# Side-chain replacements in a nanobody against Afipia acylphosphatase

The target is acylphosphatase from Afipia: MARTIRHLLVHGRVQGVGFRAWAQDTADRLGVEGWVRNRRGGEVEMVVAGSVQAVAAMAEACRQGPSFARVARVEERDAQEGELMARGEERGFAGLPTI

The starting nanobody, numbered sequentially along its chain: EVQLLESGGGEVQPGGSLRLSCAASGFTVRDNLMSWYRQAPGKQREWVSTIIKGGDTLYAESVKGRFTISRDNAKNTLYLQMSSLRAEDTAVYYCATTIRLSPYYPSDFTEYWGQGTLVTVKP

Structure prediction before any mutation:
């Protein structure tokens, strides 16, 4: 089944507020696979894959974020299969080390 | 066989309200992701709202506070209650679902779309 793959870069007060754990839970509930990581610049970065519907919902959920986050904006672009592979052999939605 | 049938569209004045319905068959609305999308003339289809397993709801920023997604599991029906309608809300509204085909392979899914119902908010 062909899937939609998007890259999300979440700006704002988004690290240290449970964003990655929230994102993993949200992705599981939406049926989205992919990964999330912190960037040393303060952003949260994701690659998300799934149905058009699931990915759209995930992106909009990230605009809200968990209750302690203050999301300023979400930059969104198409992503390639190779970007998804940063999660390695894991299935579902993975947390990756900070870079 | 999965089917989605939207209804409830029509003409309304600015500030008015409408409730859209999406009758579903071939799957259980309770157990699956359900979404509303819309497409205005000359524009790309845009996401409006989603209700997920467990009942949590998500809204596009442009409709937050004005639209409410809900479902009636006994009738297997999805709803979109629209209020404070604006001219910018004029569009064909589509009901959609993603059906997961495997609990083990997240990429194993099928998407289904209704045929749409037209909402016109008069100037």

All structures here are computed rather than measured, so every effect on binding is a prediction.

## 1. L33V+I52F+E111D

With L33V+I52F+E111D, computed binding goes down sharply. In the starting design, our first incumbent, Leu33 rests against target Gln53 and Ala54, Ile52 meets target Leu30, and Glu111 hydrogen-bonds to the backbone of target Val52. Valine and aspartate may fall short of their partners, but the mutant cannot be placed reliably, and no single replacement can be blamed.

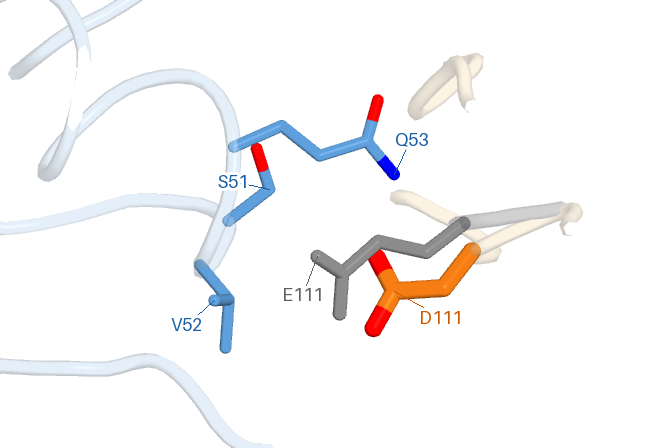
E111D overlaid on the incumbent's pose near target Ser51, Val52 and Gln53, with the old side chain gray, the new one orange and target residues blue. These views use one predicted model apiece and draw its polar contacts as dashes; only those that persist from model to model count as bonds in the text.

## 2. G54W

G54W makes the nanobody far less likely to bind, by the model. Gly54, in CDR2, has no steady partner on the target, and the mutant's position is uncertain. The contacts do not explain the loss.

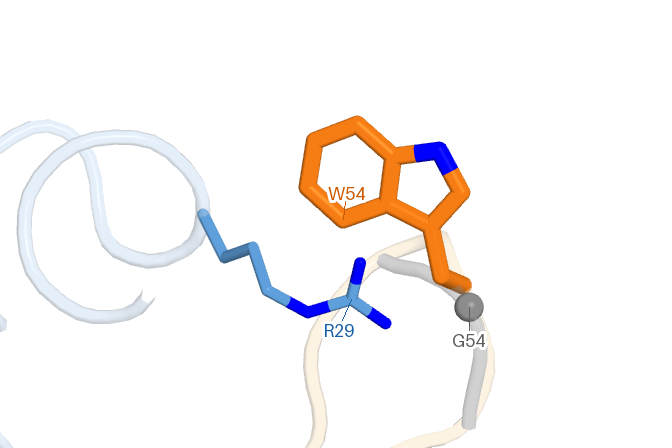
G54W beside target Arg29.

## 3. D56Y+T98L+F109Y

The D56Y+T98L+F109Y mutant is predicted to bind much more weakly. Tyrosine cannot reproduce the salt bridge from binder Asp56 to target Arg29, and leucine lacks the hydroxyl with which Thr98 hydrogen-bonds to target Ser51 and Gln53. Binder Phe109 also gains a polar group. Any of these could contribute, and no dependable complex emerges.

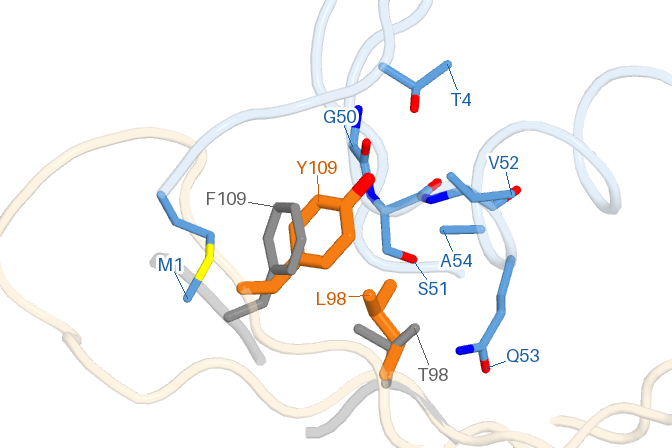
F109Y and T98L overlaid on the incumbent's pose, with target Met1, Thr4 and Gly50 through Ala54.

## 4. T98I

T98I alone sends computed binding far down. Isoleucine keeps the branched shape of this CDR3 threonine but cannot form its side-chain hydrogen bonds to target Ser51 and Gln53. Although the new contacts are unresolved, this suggests that the site needs a small polar group.

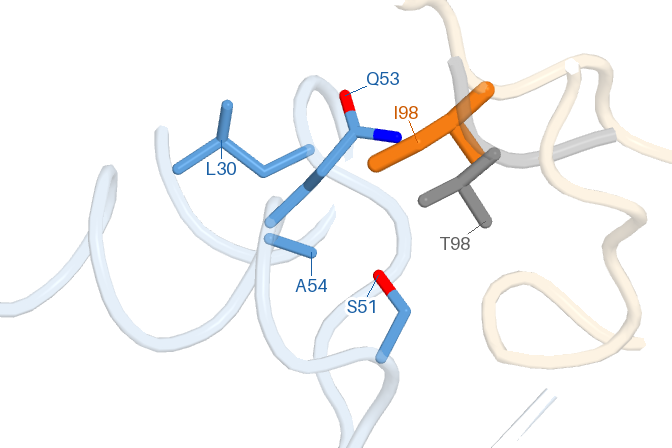
T98I among target Leu30, Ser51, Gln53 and Ala54.

## 5. D56G

The nanobody carrying D56G is predicted to bind more weakly. Glycine removes the CDR2 carboxylate that pairs with target Arg29, and the mutant has no well-defined placement. The lost salt bridge is a likely cause, though a more flexible loop may contribute.

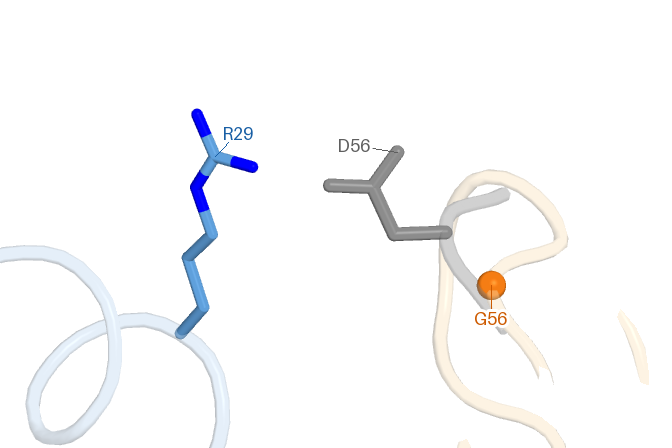
D56G beside target Arg29.

## 6. T50V+T97H+F109L

Computed binding drops steeply with T50V+T97H+F109L. In the incumbent, Thr50 touches target Ala57, Thr97 makes a backbone hydrogen bond to target Gln53, and Phe109 lies against target Met1, Arg3, Gly50 and Ser51. Leucine may cover that patch less well than a flat ring, but three simultaneous replacements and an uncertain structure leave the cause open.

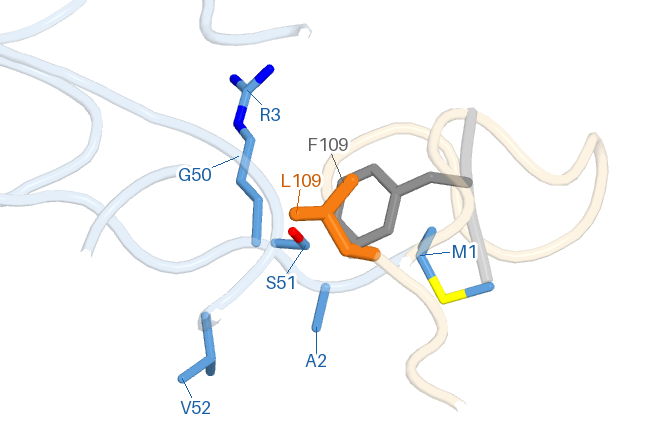
F109L overlaid on the incumbent's pose, near target Met1, Arg3, Gly50 and Ser51.

## 7. A96S+Y105E+Y112N

A96S+Y105E+Y112N leaves computed binding essentially unchanged, so the incumbent stays. In CDR3, Ser96 meets target Gln53 as alanine does, and Asn112 only grazes it, like the tyrosine it replaces. Glu105 trades tyrosine's packing against target Arg91 for a salt bridge. These positions seem tolerant, although opposing effects could cancel.

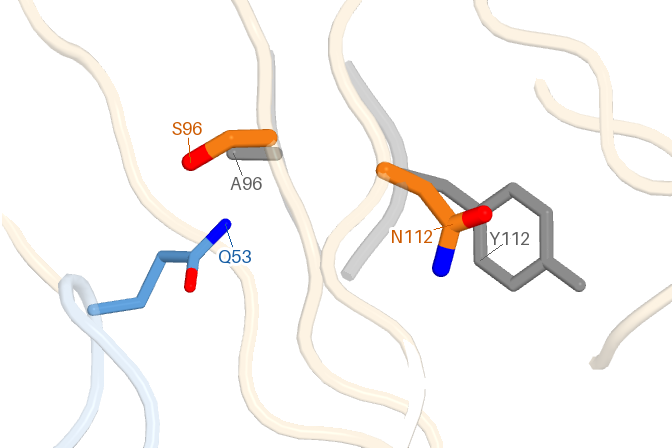
A96S and Y112N around target Gln53.

## 8. G54W+Y59L+R100F

G54W+Y59L+R100F is more likely to bind, by the model, and becomes the incumbent. Trp54 now leans on target Arg29, whose flat, charged end suits an aromatic ring. Leu59, like tyrosine, merely brushes target Glu60 and Gln64. Phe100 takes over arginine's contact with target Gly31, which binder Pro106 now reaches too.

Since G54W alone lowers computed binding sharply, its effect apparently depends on one or both companions. No replacement earns the credit individually, and all three carry forward.

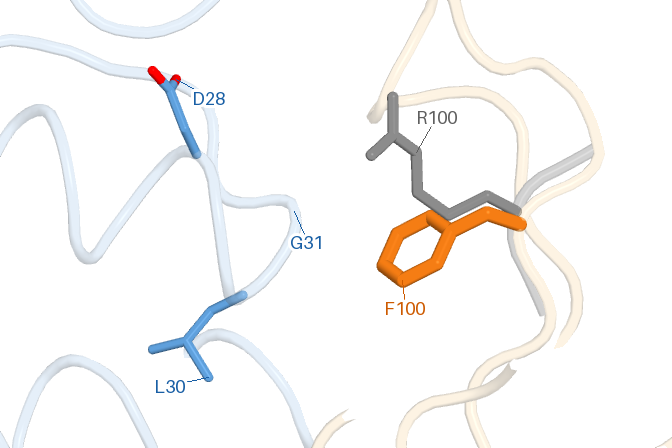
R100F near target Asp28, Leu30 and Gly31.

## 9. P106N

Adding P106N gives a mutant predicted to bind far more weakly than the new incumbent. Binder Pro106 sits against target Gly31 and Glu33, while asparagine's contacts cannot be established. Proline restricts its own backbone, so its loss may cost both packing and the shape of CDR3.

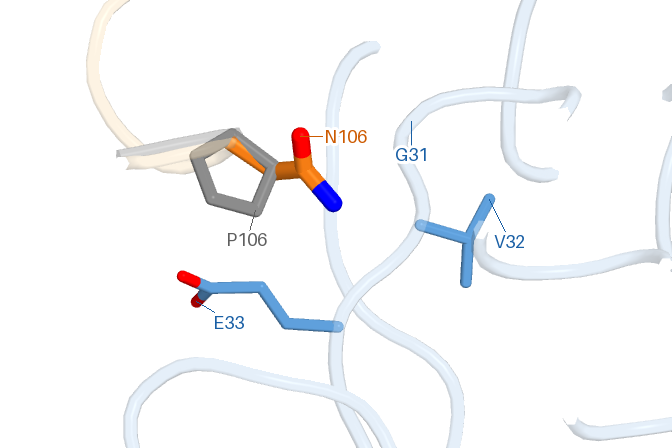
P106N beside target Gly31, Val32 and Glu33.

## 10. S35L+T98N+P106K

By the model, S35L+T98N+P106K is much less likely to bind. Binder Ser35 and Thr98 both contact target Gln53, where larger side chains may not fit, and lysine removes the proline ring beside target Gly31 and Glu33. The mutant has no reliable docking position, but the result echoes the single replacements at 98 and 106.

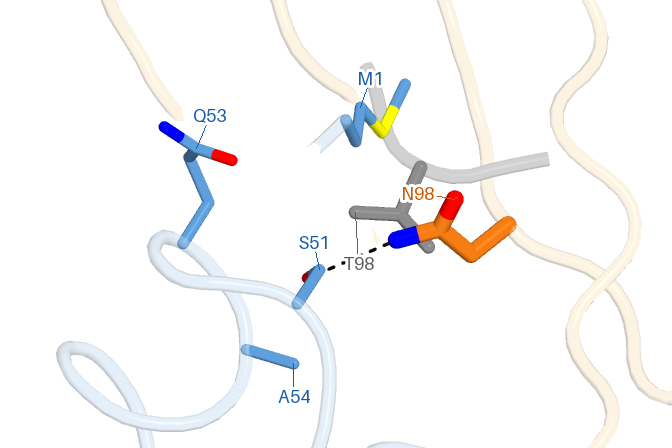
T98N with target Met1, Ser51, Gln53 and Ala54.

## 11. T97H+T98S+Y112L

T97H+T98S+Y112L brings a large fall in computed binding. Serine keeps the hydroxyl of binder Thr98 but loses a methyl that may orient it toward target Ser51. Histidine could disturb binder Thr97's backbone bond to target Gln53, a residue Tyr112 only skims. With the new arrangement uncertain, serine cannot be judged separately.

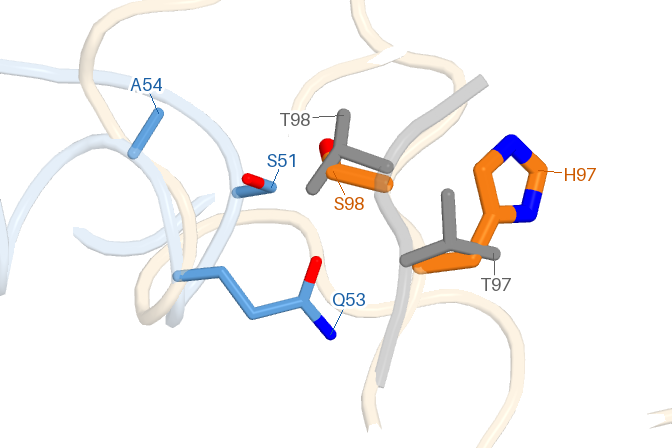
T98S and T97H overlaid on the incumbent's pose, near target Ser51, Gln53 and Ala54.

## 12. F109S

F109S is predicted to bind far more weakly. The incumbent's CDR3 phenylalanine spans target Arg3, Gly50 and Ser51, and the mutant finds no convincing fit. Serine is probably too small to cover this surface.

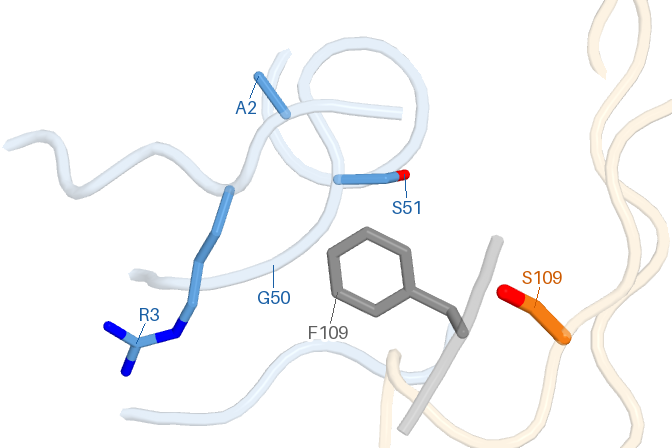
F109S against target Ala2, Arg3, Gly50 and Ser51.

## 13. W54D+T98N+E111D

With W54D+T98N+E111D, the model makes binding far less likely. The mutant gives up the ring against target Arg29, alters the hydrogen-bonding group beside target Ser51 and Gln53, and shortens the acid reaching target Val52. Aspartate could in principle pair with that arginine, but the complex is too uncertain to tell.

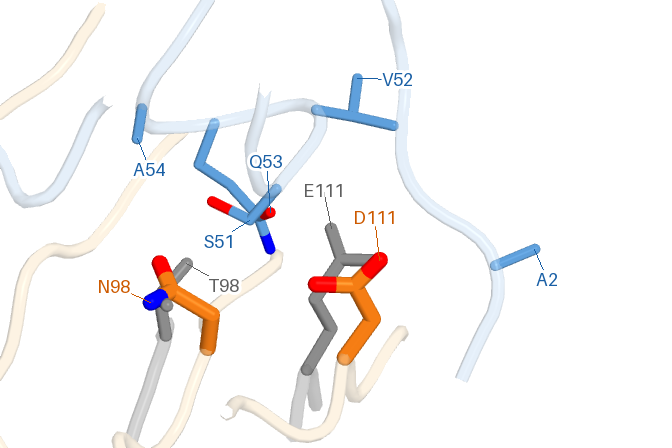
T98N and E111D near target Ala2 and Ser51 through Ala54.

## 14. L58I

L58I is predicted to bind more tightly and carries forward as the incumbent. At this CDR2 position, leucine contacts target Ala57 and Ala61, whereas isoleucine meets Leu30, Ala57 and Glu60 on the target's helices. Branching nearer the backbone may fit this surface better. Hydrogen bonds also appear elsewhere, from binder Ser35 to target Gln53 and from the binder's Ser107 backbone to target Glu33.

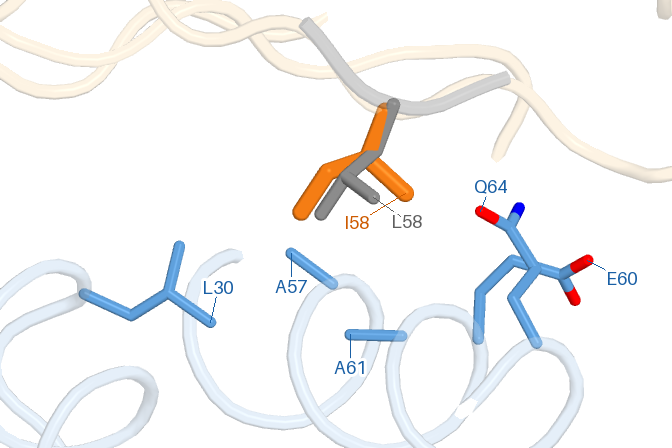
L58I among target Leu30, Ala57, Glu60, Ala61 and Gln64.

## 15. I58W+F109T+Y112L

Computed binding goes down with I58W+F109T+Y112L. The nanobody docks differently: Trp58 meets target Arg20, Ala21, Gln24 and Gly95, hydrogen-bonding to Gln24, while binder Thr109 and Leu112 have no lasting contacts. Added bulk at 58, the missing ring at 109, or both may disfavor the original site.

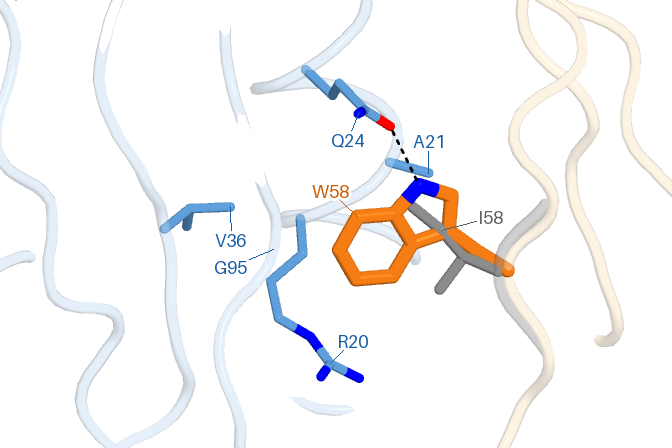
I58W with the incumbent overlaid on the new pose, near target Arg20, Ala21, Gln24 and Gly95.

## 16. F100M

The F100M mutant is far less likely to bind, by the model. Methionine fails to keep phenylalanine's contact with target Gly31, and binder Pro106 loses that contact too. A flat side-chain end, which phenylalanine and the original arginine share, may lie better against glycine's exposed backbone.

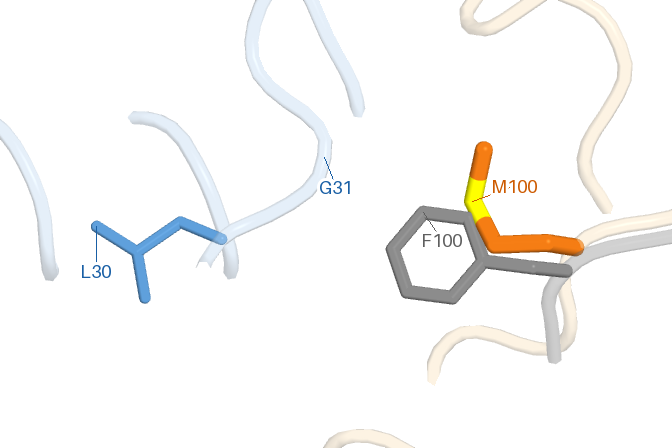
F100M beside target Leu30 and Gly31.

## The resulting design

The best design is mutant 14, which carries G54W+L58I+Y59L+R100F: EVQLLESGGGEVQPGGSLRLSCAASGFTVRDNLMSWYRQAPGKQREWVSTIIKWGDTILAESVKGRFTISRDNAKNTLYLQMSSLRAEDTAVYYCATTIFLSPYYPSDFTEYWGQGTLVTVKP

It is predicted to bind far more tightly than the start, with moderate confidence in its modelled interface.

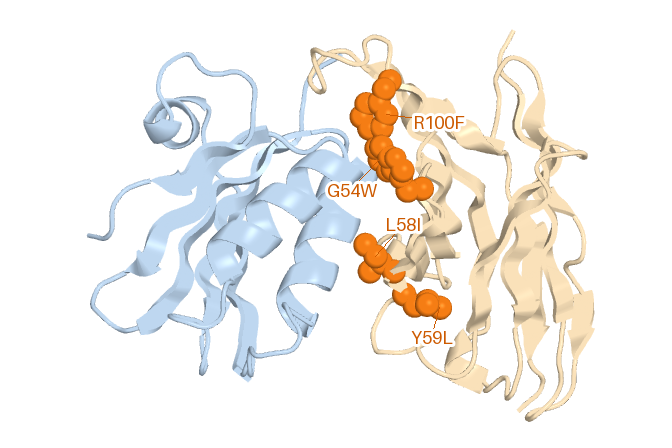
The final complex, with the target pale blue, the binder pale orange and side chains that differ from the start as orange spheres.

## What this target wants from a binder

Around target Ser51, Val52 and Gln53, the predictions favor closely fitted hydrogen bonds. Binder Thr98 has the clearest support, while Ser35, Thr97 and Glu111 take part but are tested only in combinations. Nearby, the binder does best with phenylalanine at 109 against the target's N-terminus, Gly50 and Ser51, and with Phe100 and Pro106 together over target Gly31.

On the target's helices, the predictions favor binder isoleucine at 58 against Leu30 and Ala57, and an acid at 56 facing Arg29. Binder Trp54 joins that arginine contact, but is favored only alongside Leu59 and Phe100. Binder positions 96, 105 and 112 appear more forgiving.

The model argues against making binder position 98 hydrophobic, removing the charge at 56, or giving up the rings at 100, 106 and 109.